The binder covers a patch of the TF-B3 domain-containing protein from Carpinus fangiana where a helix near the N terminus lies beside several loops. The helix presents both hydrophobic and charged side chains, while the loops offer proline rings, glutamines and exposed backbone.

Target sequence: MAEPAPTLPVGIERDLRARGFTGLMFFAEKRLIQNDLSLKHDRLQIEVVTNIPYLTPQEQATLDCGEGIQVTLMNSQVFDWNLTLRRNLRGGASSYVLTNNWYNVAMNQIAPGQTRLQVNQIVRLWSCRIPGDAVFYVFVEALIESRSRERGRRR

The starting design is a 66-residue minibinder: NADRERFRRQFGEGLDLDGQIQAVENRRIELYDKIYIGENTDQEFDEFRRLYKYFQFLKAEQAARQ

All structures and effects on binding described here come from computation, not from experiment.

Binder helix 2 runs past target P112 and G113, using E25, R28, I29 and Y32, and then I35 and Y36 hydrogen bond through their backbones to target G11 and V10. The following binder loop holds target R14. Helix 3 contributes an aromatic row of F45, F48, Y52 and F55. Each candidate is made from the template, the best design so far, which at first is the starting design.

Candidate 1 combines D33W and F45H, and predicted binding is weaker. Binder D33, in helix 2, has no lasting contact with the target, whereas F45 rests against target I12, D15 and V78. Histidine is smaller and more polar, and may cover this partly hydrophobic spot less well. The candidate cannot be placed reliably on the target, so its new contacts are unknown. The template stays.

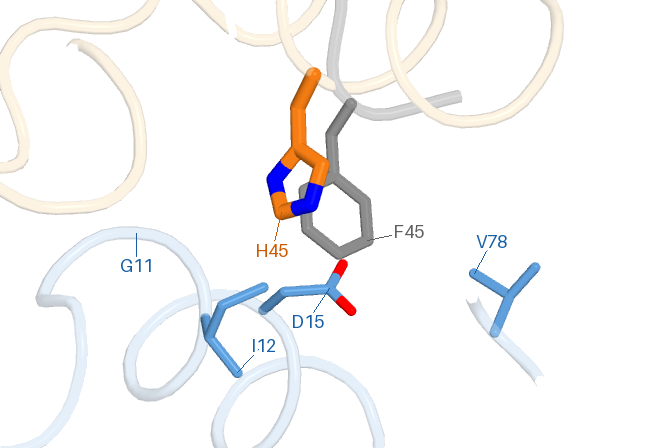
F45H is shown with the old side chain in gray, the new one in orange, and target G11, I12, D15 and V78 in blue. Throughout, dashed lines are the polar contacts of just the one model drawn; the text goes by what most predictions agree on, which may be fewer bonds.

With F45L and F48D, candidate 2 shows a decrease in predicted affinity and is set aside. Binder F48 lies a helical turn from F45, against target Q77 and P112. No dependable complex emerges, but replacing a ring that covers proline with a short, charged side chain plausibly costs nonpolar contact. Leucine's share of the loss cannot be separated out.

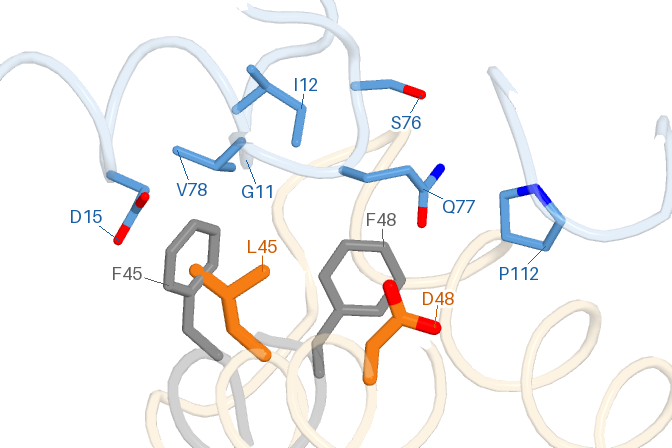
F45L and F48D are shown with target I12, D15, Q77, V78 and P112.

Candidate 3 carries F45Y and Y52D; its predicted binding is weaker. In the template, which is retained, Y52 leans on target Q77 and F79 and hydrogen bonds to the backbone of target Q109. Aspartate is probably too short for either role, and tyrosine at 45 adds a hydroxyl that needs room and a partner. The new arrangement is uncertain.

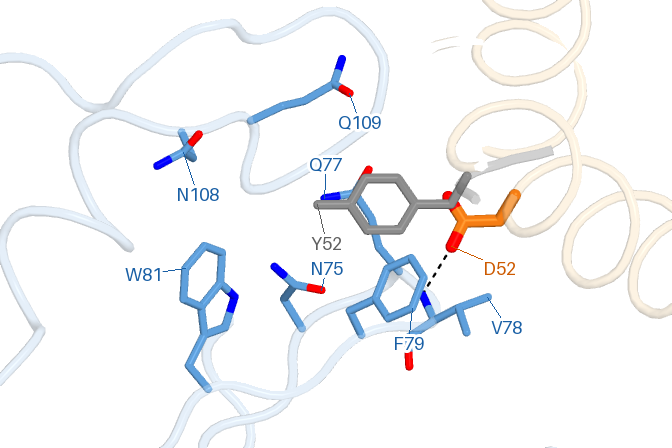
Y52D appears among target Q77, F79, W81 and Q109.

R28L and G38D, in candidate 4, decrease predicted affinity sharply. Binder R28, in helix 2, hydrogen bonds to target Q77 and lies along P112, while the backbone of loop residue G38 bonds to target R14. A leucine side chain cannot hydrogen bond, and aspartate may restrict a turn that glycine makes easily. With no trustworthy model of the complex, either could be responsible, and neither is kept.

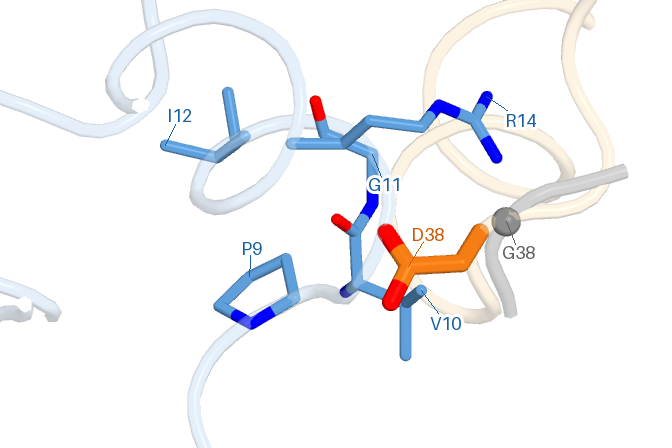
G38D is overlaid on the template's pose near target V10, G11, I12 and R14.

Candidate 5 pairs Y36L with Q56S, and predicted binding is much weaker. Binder Y36, near the end of helix 2, sits against target P9 in addition to its backbone bond with V10. Binder Q56, in helix 3, only grazes target F79 and N108. Aromatic rings stack well on proline, so losing tyrosine may matter in this setting, but the candidate's position is unresolved. The template stands.

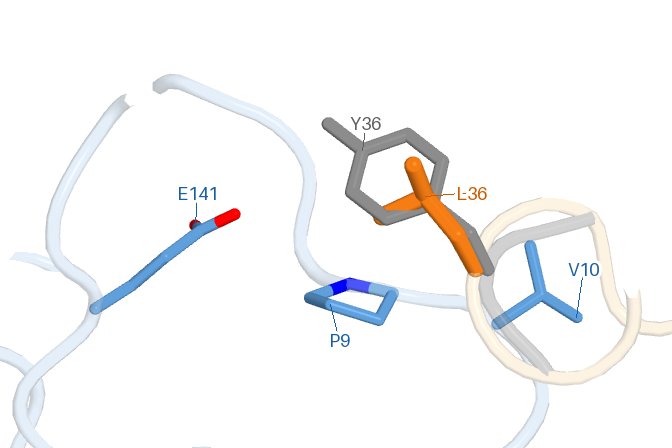
Y36L is laid onto the template's pose beside target P9, V10 and E141.

In candidate 6, Y36L comes with I37V, and predicted affinity decreases greatly. Binder I37 just brushes target V10, and valine shortens it by one carbon. No reliable contacts are available, though suspicion falls on Y36L, the edit shared with candidate 5. Both edits are discarded.

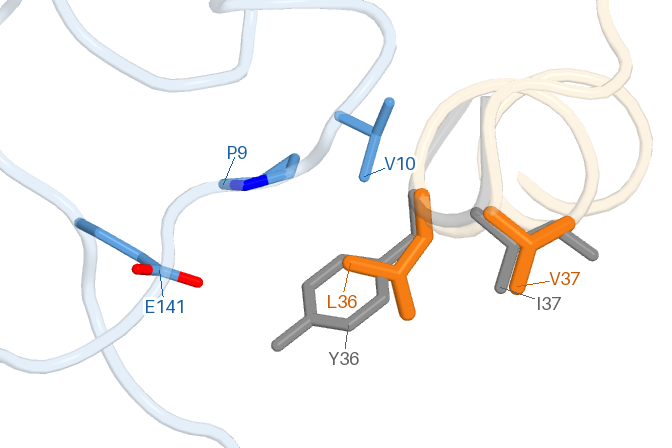
Y36L and I37V are superimposed on the template's pose with target P9, V10 and E141.

Candidate 7, with E25R and F45V, has weaker predicted binding and is dropped. Binder E25, in helix 2, hydrogen bonds to the backbone of target G113. Arginine turns an acceptor into a donor, and the short, branched valine may not span the surface that F45 covers. These are inferences, since the binder finds no well-defined position.

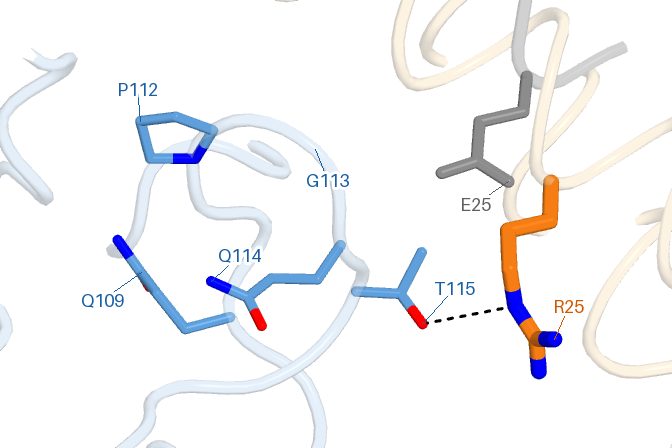
E25R is drawn with target Q109, P112, G113 and Q114.

F45H and R49E make up candidate 8, whose predicted affinity decreases. Binder R49, in helix 3, sits close to the similarly charged target R19, so glutamate might seem a natural fit. However, target D15 is also nearby and could repel it, and F45H has already appeared in a losing candidate. The modelled complex is too uncertain to distinguish these causes, and the template is unchanged.

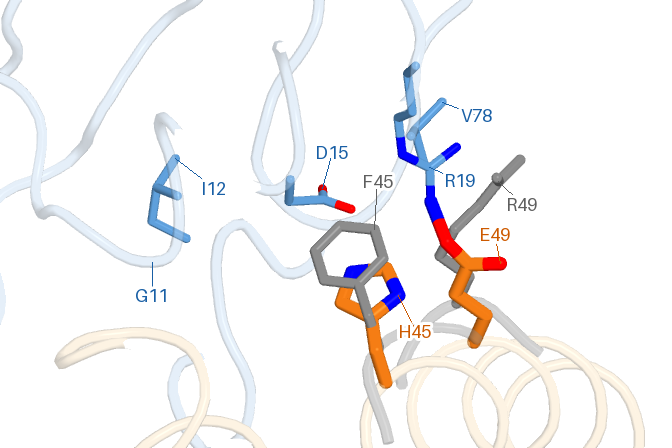
F45H and R49E are shown beside target I12, D15, R19 and V78.

Candidate 9 introduces I29F and Y52F, leaving predicted binding about the same. Binder I29 touches target P112 and G113, whereas F29 meets only P112. Binder F52 keeps target Q77 but loses F79 and, lacking a hydroxyl, the bond to Q109. The bond from binder E25 to target G113 also disappears. These hydrogen bonds therefore seem dispensable, unless something unseen compensates. With no gain, the template stays.

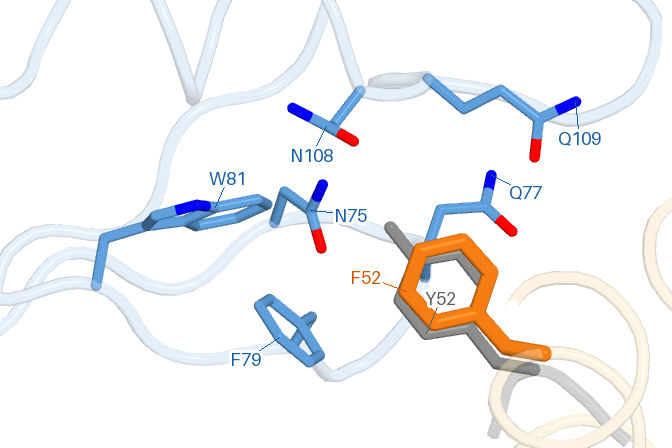
Y52F appears with target Q77, F79, W81 and Q109.

Candidate 10 combines I37V and F45M, and predicted binding is much stronger. Binder V37 skims target V10 just as isoleucine does. M45 retains target I12 and D15 but gives up V78, and binder R49 gains a salt bridge to target D15. Methionine is hydrophobic, unbranched and flexible, so it may fit the target helix while letting the charged pair meet, although neither edit is tested alone. This candidate becomes the template.

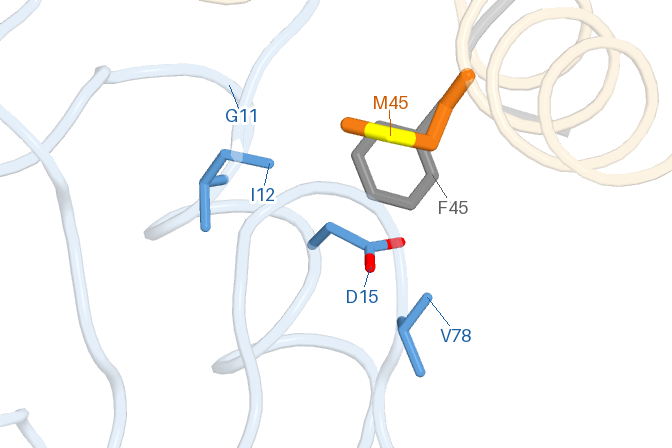
F45M is shown against target G11, I12, D15 and V78.

With R4Q and Y36L, candidate 11 shows a large decrease in predicted affinity and is rejected. Binder R4 is in helix 1 and makes no persistent target contact. The likelier cause is thus the loss of the tyrosine ring beside target P9, though there is no reliable structure to confirm it.

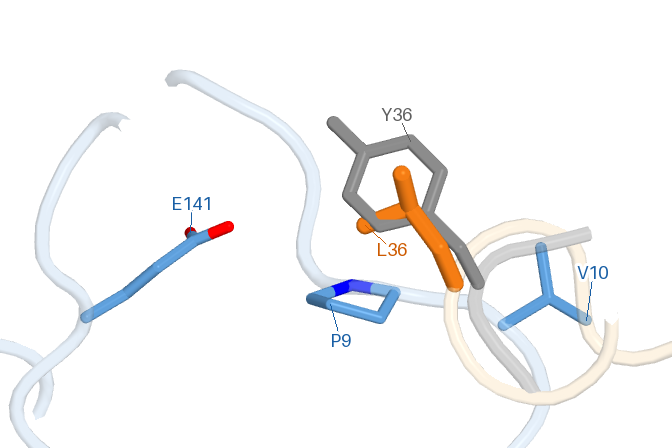
Y36L is placed on the template's pose next to target P9, V10 and E141.

Candidate 12 carries L15K and Y36L; predicted binding is far weaker. Binder L15 lies in a loop without steady contact with the target, and once more the bound position is unclear. Lysine could disturb the binder's own fold, but Y36L has now accompanied large losses with several different partners. The template remains candidate 10.

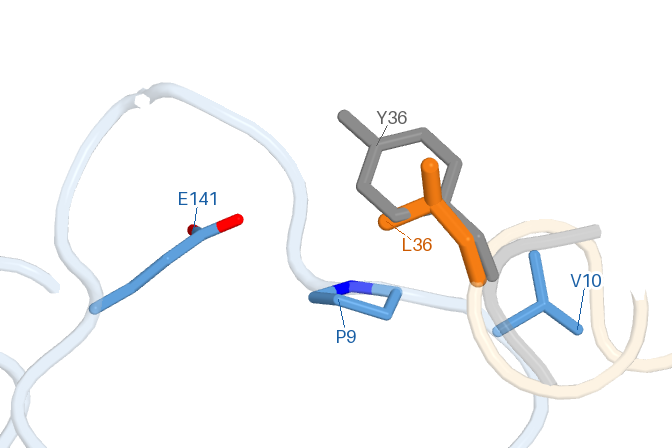
Target P9, V10 and E141 are drawn around Y36L, overlaid on the template's pose.

In candidate 13, Y36L comes with R49H, and predicted affinity increases. Binder L36 preserves both the contact with target P9 and the backbone bond to V10. At binder position 49, arginine pairs with target D15 but lies close to the positive R19. Histidine hydrogen bonds to both and still rests on target F79.

Mostly neutral, and able to donate and accept hydrogen bonds, histidine suits a site between opposite charges. Every earlier Y36L candidate retains R49, which suggests that H49 makes leucine acceptable or outweighs its cost. Both edits enter the template.

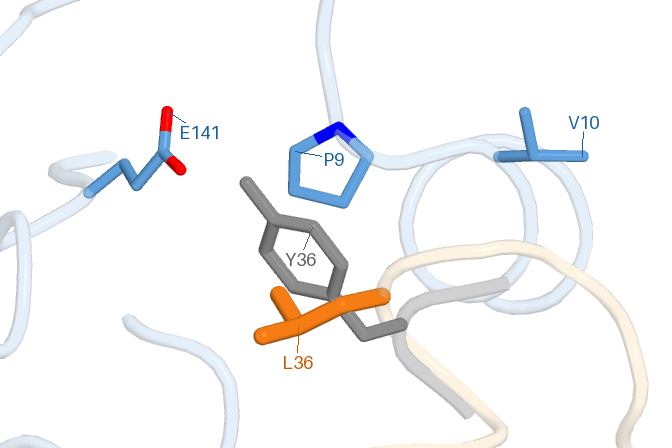
Y36L is shown with target P9, V10 and E141.

N40Q and H49R, in candidate 14, make predicted binding much weaker. Binder loop residue N40 holds target R14 through both backbone and side chain, a geometry that the longer glutamine may spoil. The return of arginine also recreates the L36 and R49 combination seen in earlier losses. The new contacts cannot be assigned, and neither edit is carried forward.

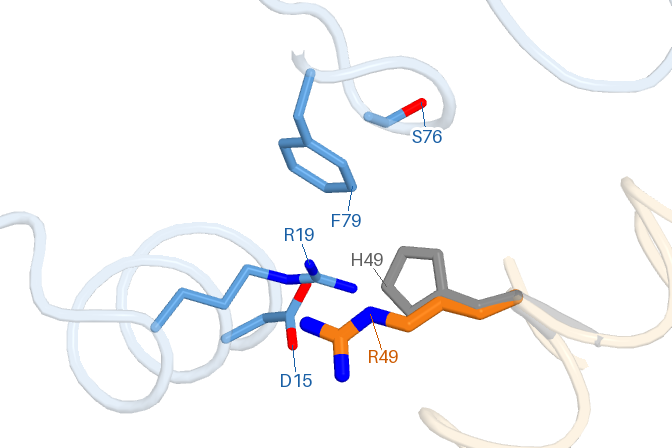
H49R is laid onto the template's pose among target D15, R19, S76 and F79.

Candidate 15, with D33A and V37T, has stronger predicted binding. Neither helix 2 position changes its own contacts: 33 still has no regular partner, and 37 still grazes target V10. Elsewhere, binder Y32 leaves target A111, both Y32 and L36 reach target I144, and binder G38 recovers a backbone bond to target R14 that the template lacks. Alanine favors helices and might help this segment settle, but the contacts do not show which edit acts. This is the new template.

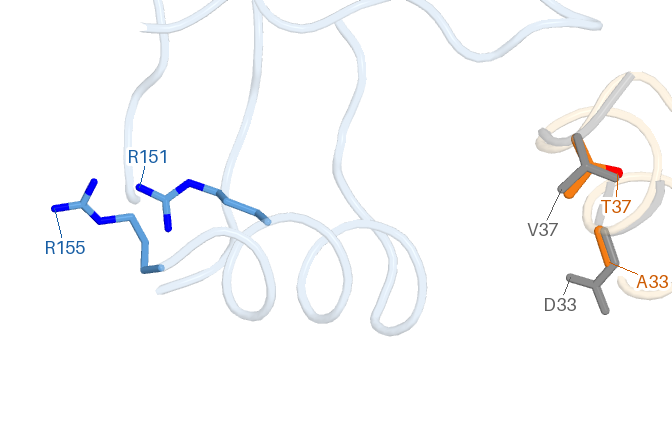
V37T and D33A are drawn with target R151 and R155.

Candidate 16 pairs R28L with N40A, and predicted affinity decreases steeply. Binder R28 now hydrogen bonds to target Q109 as well as Q77, while N40 still holds target R14. Both replacements are nonpolar and cannot make these side-chain bonds, a plausible explanation in the absence of a credible bound structure. The template is kept.

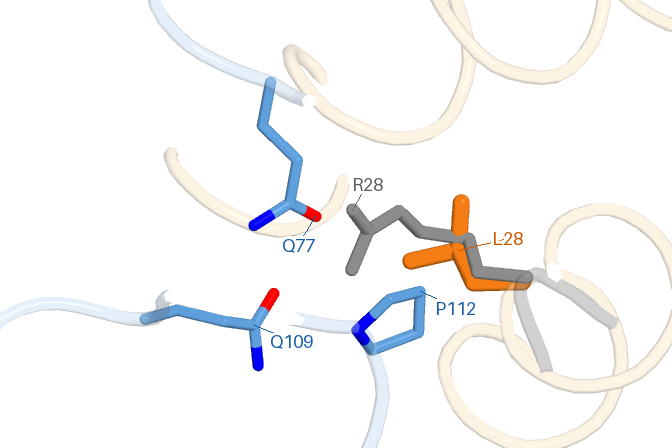
R28L is superimposed on the template's pose by target Q77, Q109 and P112.

For candidate 17, the edits are G38Y and M45K, and predicted binding is far weaker. A bulky tyrosine may distort the loop where binder G38 bonds to target R14. Binder M45 lies against target D15, so lysine could in principle form a salt bridge, but it would also bring charge close to hydrophobic target I12. The candidate has no settled placement and is discarded.

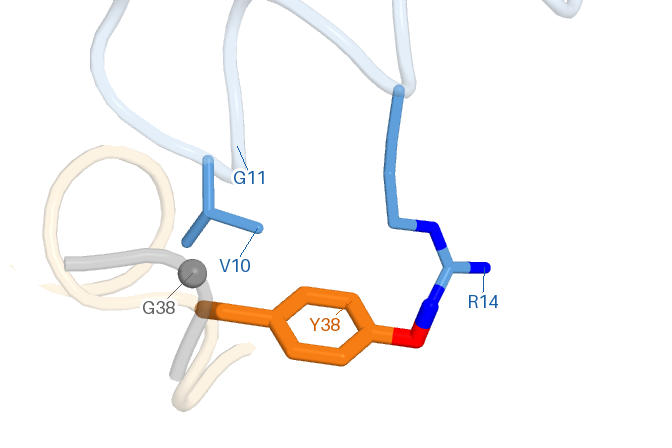
G38Y appears beside target V10, G11 and R14.

L36K and H49R give candidate 18 a large decrease in predicted affinity. Binder K36 keeps the backbone bond to target V10 but loses leucine's contacts with target P9, I144 and R147. Binder R49 exchanges histidine's hydrogen bonds for a salt bridge to target D15, shifts from target F79 to V78, and again puts positive charge near R19. Binder Y32 also loses target I144, although M45 regains target I12. The salt bridge apparently cannot repay the lost packing and the repulsion, so the template stands.

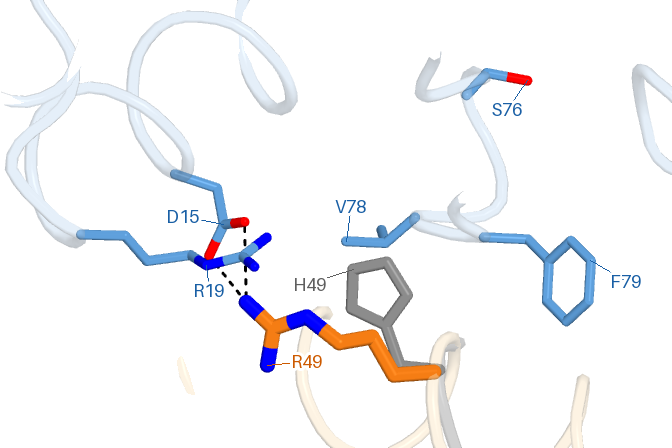
H49R is shown among target D15, R19, V78 and F79.

Candidate 19 combines Y52F and F55R, and predicted binding is much weaker. In helix 3 of the template, Y52 contacts target Q77 and V78, and F55 covers target Q109. Because Y52F is tolerated in candidate 9, the charged replacement of F55 is the likelier cause, though the background differs and the new complex is poorly defined. Neither edit is adopted.

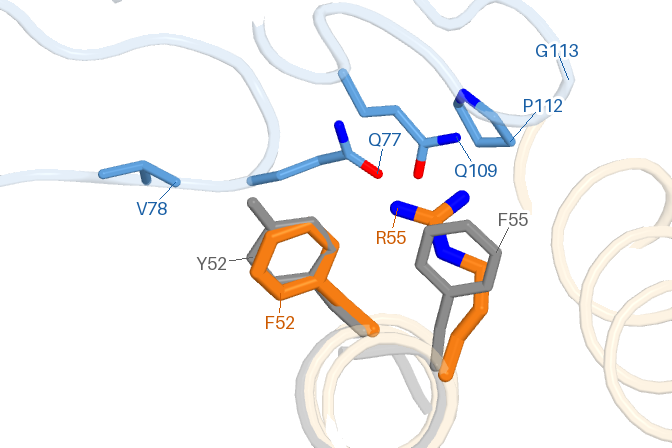
Y52F and F55R are overlaid on the template's pose with target Q77, V78, Q109 and P112.

The best design overall is candidate 15: NADRERFRRQFGEGLDLDGQIQAVENRRIELYAKILTGENTDQEMDEFHRLYKYFQFLKAEQAARQ

It differs from the start by D33A, Y36L, I37T, F45M and R49H. Its predicted binding is much stronger than that of the starting design, and its interface is modelled with confidence.

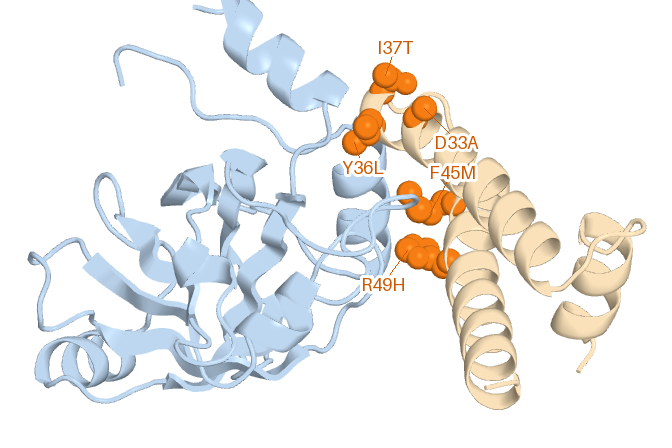
The whole final complex is shown with the target in pale blue, the binder in pale orange, and the side chains that differ from the start as orange spheres.

Along the target's N-terminal helix, the predictions favor backbone hydrogen bonds from binder positions 35 and 36, followed by a loop with glycine at 38 and asparagine at 40 to hold target R14. They favor flexible, hydrophobic methionine at 45 and histidine at 49 to bridge target D15 and R19. Position 36 suits a side chain that can cover target P9, with leucine favored only alongside H49. Alanine at 33 and threonine at 37 are favored as a pair, despite having little direct contact.

Over the target's loops, the preferred binder keeps arginine at 28 for target Q77 and Q109, surrounds target P112 with I29, Y32 and F48, and retains aromatic rings at 52 and 55. The predictions disfavor candidates that put charge at packing positions 36, 45, 48, 52 or 55, enlarge G38, replace R28 or N40, or return arginine to 49. Since the edits come in pairs, these preferences are best supported in the combinations seen here.